Scientist: The target is a SpoIIAA-like protein from Marinifilum flexuosum: MADVVYDKVEVKNSCVIIRSFYGFVEIHEVLDSFLHMRDSLICKNVIGIVTDFESANLNFKLSDLEIVVKHINNEGIYKNIKLAIVVDTPKKTVFPIIAQAKLKEAKLKPFASLKAAMNWVCN

The starting design is a 65-residue minibinder: MSIEARLERALRRIDESDDDDEDDFELIMEIIKLLMKLNKGDEKVKEPLESSMEFLKAFREAQRQ

Backbone model:
Amino acid sequence: MADVVYDKVEVKNSCVIIRSFYGFVEIHEVLDSFLHMRDSLICKNVIGIVTDFESANLNFKLSDLEIVVKHINNEGIYKNIKLAIVVDTPKKTVFPIIAQAKLKEAKLKPFASLKAAMNWVCN
Amino acid sequence: MSIEARLERALRRIDESDDDDEDDFELIMEIIKLLMKLNKGDEKVKEPLESSMEFLKAFREAQRQ
Repeated sequence: MADVVYDKVEVKNSCVIIRSFYGFVEIHEVLDSFLHMRDSLICKNVIGIVTDFESANLNFKLSDLEIVVKHINNEGIYKNIKLAIVVDTPKKTVFPIIAQAKLKEAKLKPFASLKAAMNWVCN
Repeated sequence: MSIEARLERALRRIDESDDDDEDDFELIMEIIKLLMKLNKGDEKVKEPLESSMEFLKAFREAQRQ
């Protein structure tokens, strides 16, 4: 079970959502976080979502990613939003790498730091 | 062995490895190369995968010292 903390950061006339996962993360918690953002946090000025997994233990398999990929591909709201994933180990990068190959319109990339992720989503 | 079968095998090996396994770098690099072969000619997939290769090399360089 994981804790998820959300921050909205204003960048000029735009907004970036930072969501930080702590503890053991199950795939349904990742999907639920996307649904929460869709229903409550995403609005027209959101240009990026930074997902910070540095304090997370990813407790799901690569095959579990399909439900998240389907959600992103089926929702038009993500096509103009950059999805940055902050990771602290090479193994954690495999999840964004697989996801980015399966996404149709959304842009997704892994990063080693929050600073690098913020720079990418804002430029 | 098909590219799809090689990819599935590599993905299964990553799922079974520990988070700090030194062999994960080489296995993830293989996964990226297989994904590039499967998606040959699709620039929407090629650019992010190349960026991820550069990212992983930087990860490895930082771990060496």

Where does it sit?

Colleague: The structures are modeled, so read every effect on binding as a prediction. The binder's three helices cover the target's helical stretch from P90 to A101, along with its L62 and the strand around P110. Much of that surface is nonpolar, with the target's K91, Q100 and K109 offering polar partners.

Scientist: The first candidate is L56V. In the binder's third helix, L56 rests against the target's P90 and T93. What is the expected outcome?

Colleague: Binding is likely comparable to the start, so the mutation isn't kept. The shorter valine only grazes the target's T93 and I97, while binder I28 picks up target V94, which may compensate.

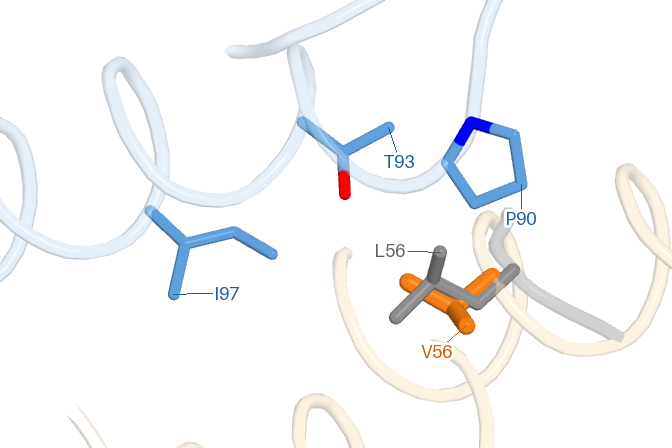
L56V beside target P90, T93 and I97, with the old side chain gray, the new one orange and target residues blue. These views use one predicted model apiece and draw its polar contacts as dashes; the discussion ignores those that don't recur across predictions.

Scientist: L35, in the second helix, lies against target A101. What does L35A do?

Colleague: It is predicted to impair binding and is dropped. Alanine makes no lasting contact with the target, and binder S52 loses its hydrogen bond to target Q100. Cutting leucine back to a methyl group probably leaves a gap in the nonpolar packing.

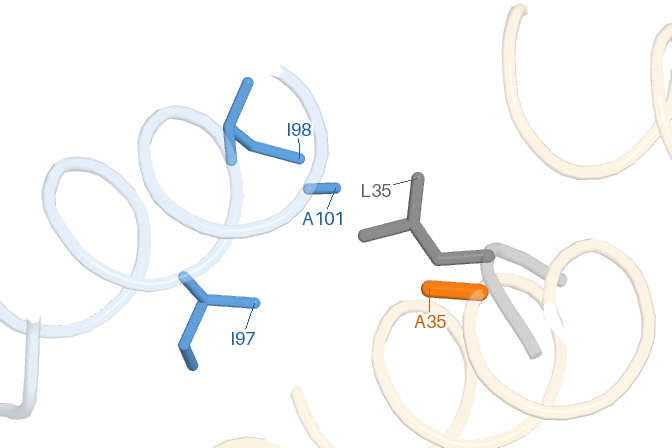
L35A with target I97, I98 and A101.

Scientist: Q63, near the binder's C-terminus, just brushes target P90. Does Q63K make it stickier?

Colleague: No, about equally sticky in the model, so glutamine stays. Lysine brushes the same proline, which offers its charge no partner.

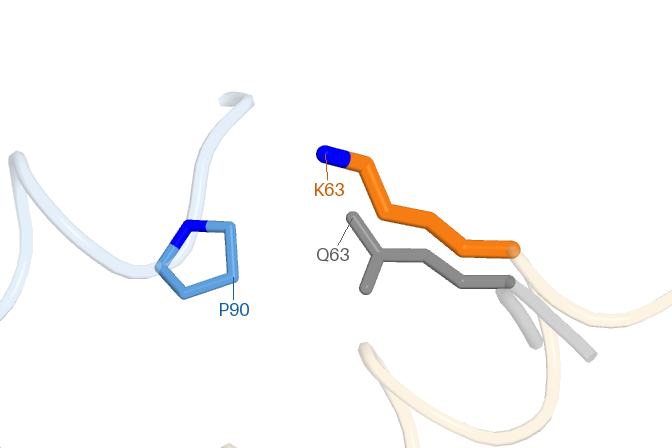
Q63K near target P90.

Scientist: I14, in the first helix, contacts target K91 and V94, and its backbone hydrogen-bonds to that lysine. Is binding better after I14E, or not?

Colleague: Not better; the prediction is essentially unchanged, and we keep isoleucine. The pose shifts, however. Glutamate lies against target F24, and binder L11 leaves target L62 and I98, while binder L7 takes up target L62 and V94. Those replacements may offset the losses.

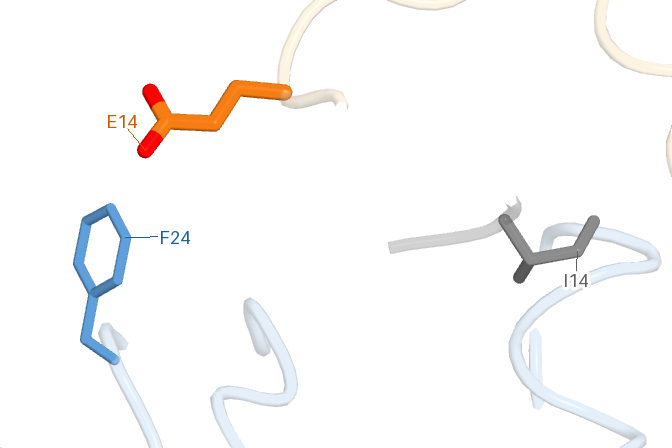
I14E and target F24, with the old binder laid onto the new pose.

Scientist: F55, in the third helix, nestles among target V87, T93, P110, F111 and A112. Would ordering F55D give me a better binder?

Colleague: No, a worse one is expected, so F55 stays. Aspartate hardly reaches even the target's P110. A small, charged side chain presumably cannot replace a ring covering a broad, mostly nonpolar patch, and it is costly to strip of water.

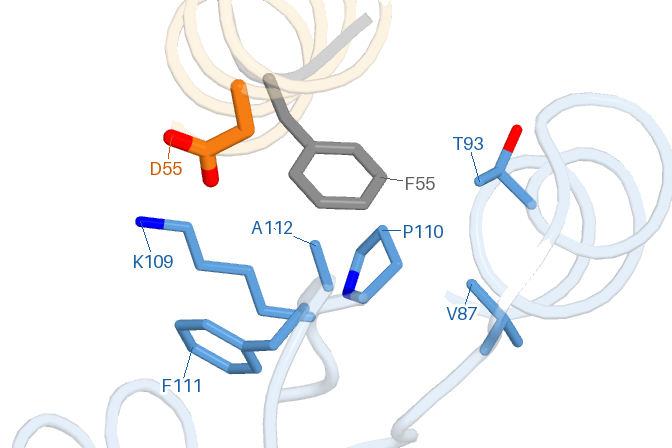
F55D with target V87, T93, K109, P110, F111 and A112.

Scientist: Back to L56, against target P90 and T93. How should L56M compare with the start?

Colleague: Likely comparable, and it isn't adopted. Flexible methionine keeps both contacts and reaches target I97, but binder F55 loses target V87. The position seems to accept different nonpolar shapes in this design.

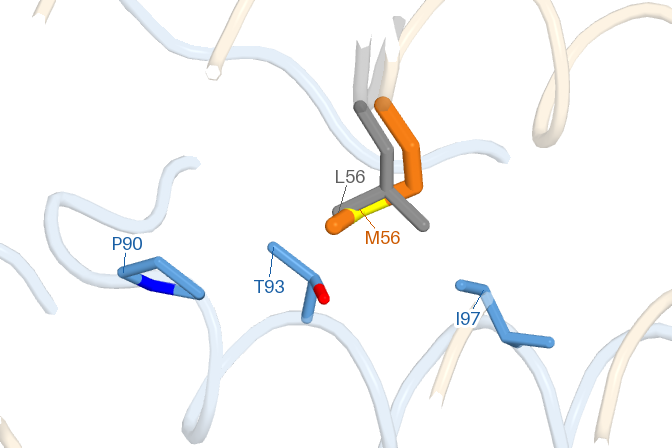
L56M with target P90, T93 and I97.

Scientist: I31, in the second helix, only skims target V94 and I98. What is the effect of I31V?

Colleague: It leaves predicted binding about the same, so the start remains the best design so far. Valine still skims target I98, and the missing methyl group was probably contributing little.

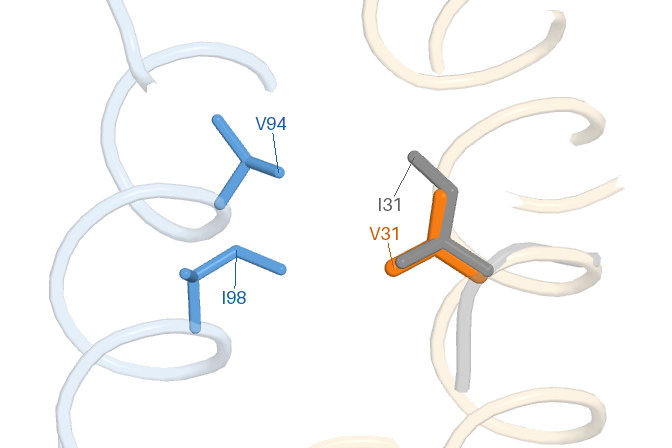
I31V near target V94 and I98.

Scientist: P48, in the third helix, sits against target Q100. Is the binder stickier with P48L?

Colleague: No, the model has it about as sticky, and proline stays. Leucine keeps that contact, adds a backbone hydrogen bond to target Q100 and reaches target K109. Extra contacts with these polar residues bring no clear computed benefit.

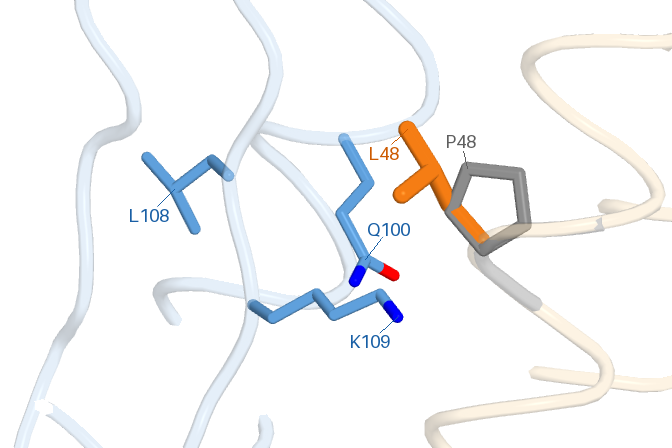
P48L with target Q100, L108 and K109.

Scientist: Next is D24N+K44H. Binder D24, in the second helix, grazes target K91, and K44, in the third, grazes target K104. Is binding better, or not?

Colleague: Better, by prediction, and this becomes the best design so far. N24 still only grazes target K91. H44 hydrogen-bonds to the target's backbone at L103 and K104 and lies against its K104 and E105. Those bonds could help, as could removing a positive charge near a target lysine, but the two mutations' shares can't be separated.

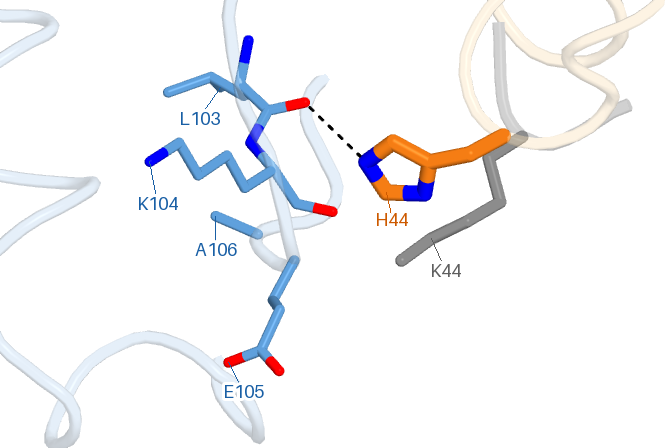
K44H with target L103, K104, E105 and A106.

Scientist: In that design, L56 still meets target P90 and T93. Would ordering L56V on top get me a better binder?

Colleague: No, an equivalent one is expected, so it isn't carried forward. Valine again makes only glancing contact with target T93 and I97. Binder F25 now meets target P90, perhaps covering for the leucine.

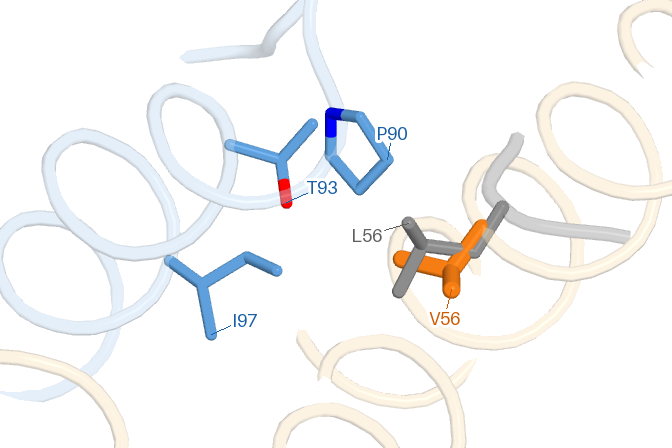
L56V with target P90, T93 and I97.

Scientist: D15, in the first helix, now lightly touches target F60, K61, L62 and K91. What is the outlook for D15M?

Colleague: Binding is likely impaired relative to the best design so far, which stands. Methionine finds target F95, a reasonable nonpolar partner, but binder I14 loses its backbone hydrogen bond to target K91. In this setting, the trade may be a poor one.

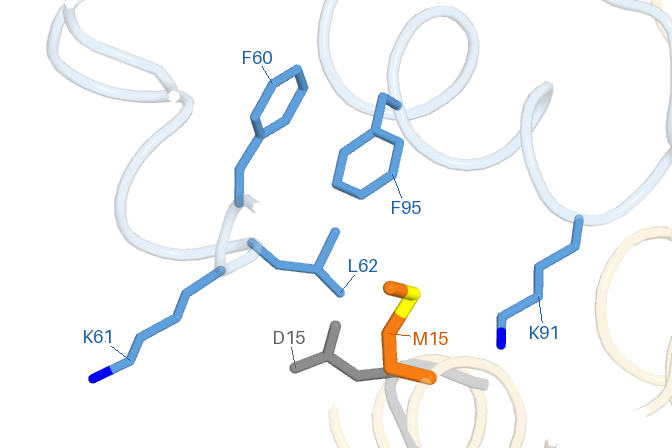
D15M with target F60, K61, L62, K91 and F95.

Scientist: I28, in the second helix, presses on target P90 and V94. What does I28V do?

Colleague: It enhances predicted binding and joins D24N+K44H in the best design so far. Valine keeps both contacts, binder D19 gains a hydrogen bond to target T89, and binder F25 meets target P90. The smaller side chain may let this region settle more snugly, although binder L35 loses target A101 and other contacts slip too.

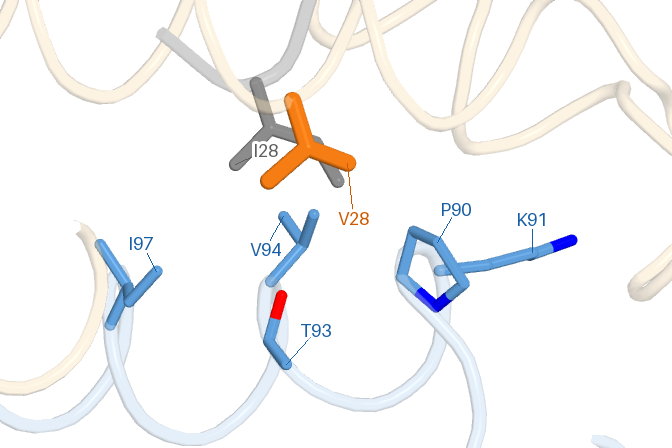
I28V with target P90, K91, T93, V94 and I97.

Scientist: Now L56V+Q63K. Binder L56 contacts target P90, while Q63 has no lasting partner. Does the pair make it stickier?

Colleague: No, less sticky in the model, so neither is kept. V56 only skims target T93 and I97, K63 skims target P90, and binder D19 loses its hydrogen bond to target T89. Mutations that looked harmless in the starting design needn't be harmless together in this one.

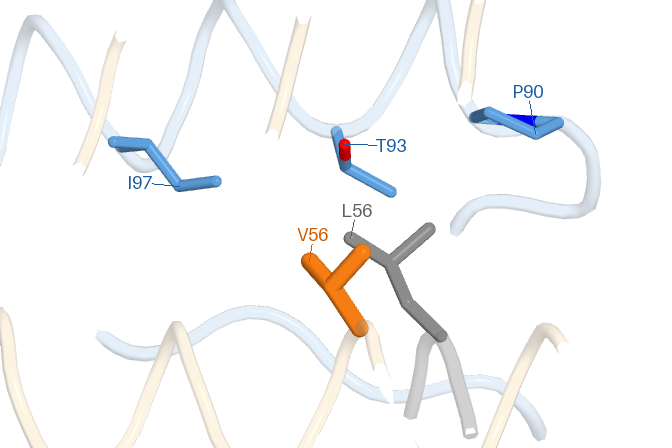
L56V near target P90, T93 and I97.

Scientist: With V28 in place, binder D15 contacts target K61 and L62, hydrogen-bonds to the L62 backbone, and bonds through its own backbone to target K91. Is binding better after D15M here?

Colleague: No, it is predicted to be worse, and aspartate stays. Methionine lies against target L62 and F95 and keeps the bond to K91, but its side chain cannot replace the bond to L62. Binder I14 and D19 also lose hydrogen bonds, to target K91 and T89. Here those losses may outweigh the added packing.

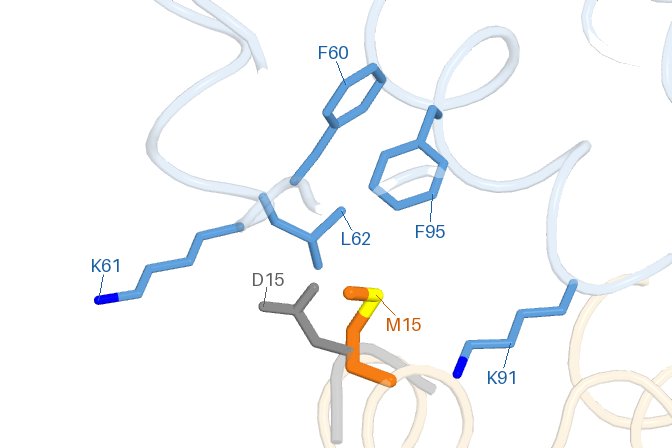
D15M among target F60, K61, L62, K91 and F95.

Scientist: What about ordering L56V alone in this design, where L56 rests on target P90?

Colleague: Expect a worse binder; the best design so far stands. Valine gives up target P90 and scarcely reaches T93, and the bond from binder D19 to target T89 goes again. So the predicted loss doesn't require Q63K. With position 28 already shortened, a second trim near the same proline may be harder to absorb.

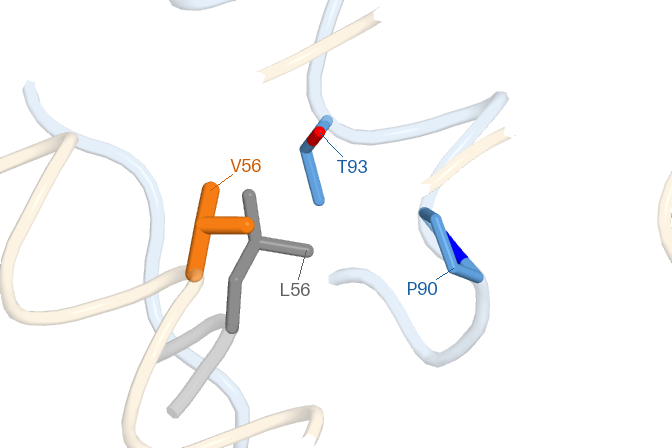
L56V with target P90 and T93.

Scientist: Next is D15M+P48E+M53L+L56V. Binder D15 contacts target K61, L62 and K91, P48 meets target Q100, and L56 meets target P90. M53, in the third helix, has no stable target contact. What is the expected outcome?

Colleague: Likely improved, and all four enter the best design so far. M15 lies against target L62 and F95, keeping its backbone bond to K91. E48 stays on target Q100, L53 remains off the interface, and V56 grazes target T93 and I97. Elsewhere, binder D19 swaps target T89 for a salt bridge with K91, and binder N24 meets target P90.

Scientist: But D15M and L56V were each predicted to hurt that same design.

Colleague: Yes, so their effects seem to depend on the rest of the sequence. The salt bridge may help, and E48 might suit the nearby target K109, but the contacts don't fully explain the reversal, and no single mutation can take the credit.

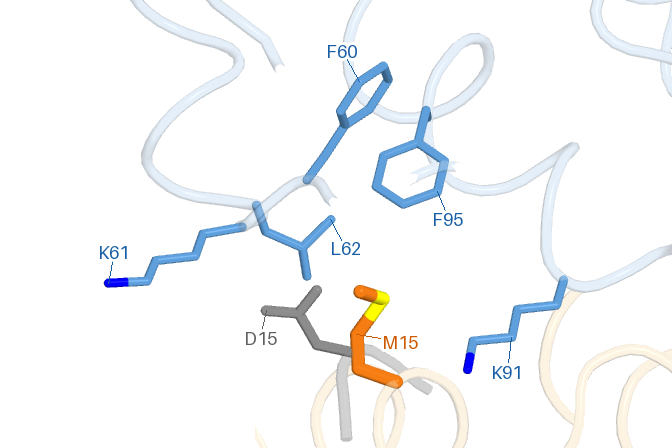
D15M with target F60, K61, L62, K91 and F95.

Scientist: S52, in the third helix, hydrogen-bonds to target Q100. What does S52D do to binding?

Colleague: It is predicted to enhance it, and it is carried forward. Yet aspartate gives up that bond and lies against target I97, while binder L11 and V45 lose target I98 and A101. The contacts don't account for the gain. Longer-range attraction to the target's lysines is only a guess.

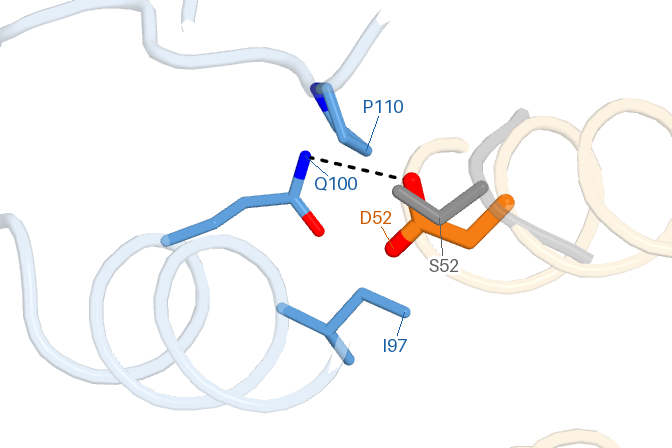
S52D with target I97, Q100 and P110.

Scientist: Binder L35 now just brushes target I97 and I98. Does L35Y make it stickier?

Colleague: No, the model has it less sticky, so leucine stays. Tyrosine does settle against target I98, but its bulky ring may fit poorly among the binder's helices. With alanine also unfavorable earlier, a medium-sized nonpolar side chain seems to suit this position.

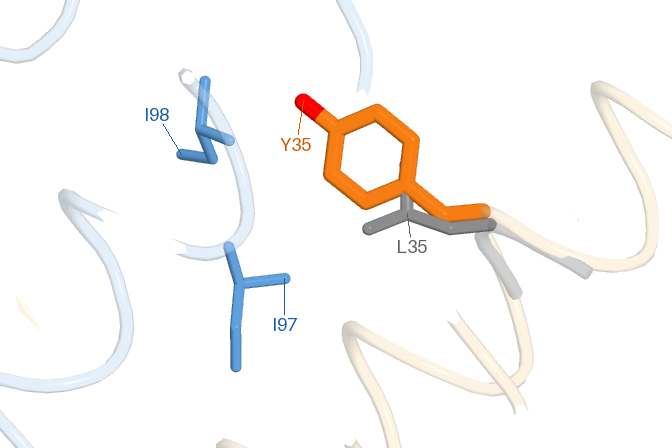
L35Y with target I97 and I98.

Scientist: Which design comes out best overall?

Colleague: The one carrying D15M+D24N+I28V+K44H+P48E+S52D+M53L+L56V. It is predicted to bind far better than the start, with a confidently modeled interface: MSIEARLERALRRIMESDDDDEDNFELVMEIIKLLMKLNKGDEHVKEELESDLEFVKAFREAQRQ

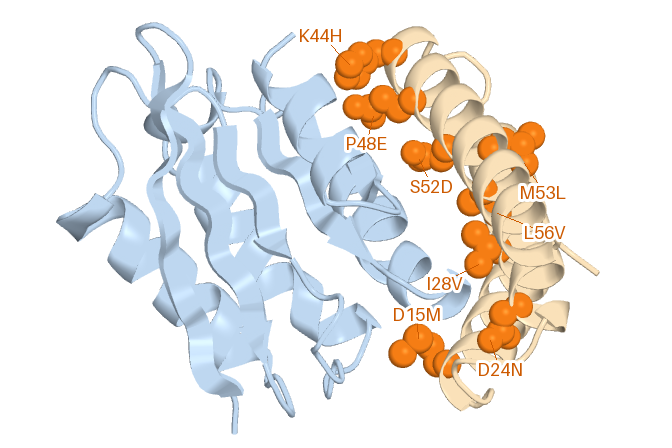
The whole final complex, with the target pale blue, the binder pale orange and side chains that differ from the start as orange spheres.

Scientist: So what does this target want from a binder?

Colleague: The predictions favor nonpolar coverage with polar anchors at its edge. Binder F55 and F59 lay aromatic rings across target T93 and A112 and their neighbors, though only F55 is tested by mutation. Binder L11, I14 and M15 cover target L62, V94 and F95, and I32 meets target I97. Target P90 takes binder N24, F25 and V28, with valine favored over isoleucine at 28.

On the polar side, target K91 receives backbone hydrogen bonds from binder M15 and S17 and a salt bridge from D19. Acidic side chains at binder 48 and 52 sit by target Q100 and I97, with direct support only for D52. H44 arrives in a favorable pair but has no firm contact in the final model.

The predictions argue against a small, charged residue at binder 55, and against shrinking L35 to alanine or enlarging it to tyrosine. They also caution against adding D15M or L56V alone, since each appears in an improved design only as part of a combination.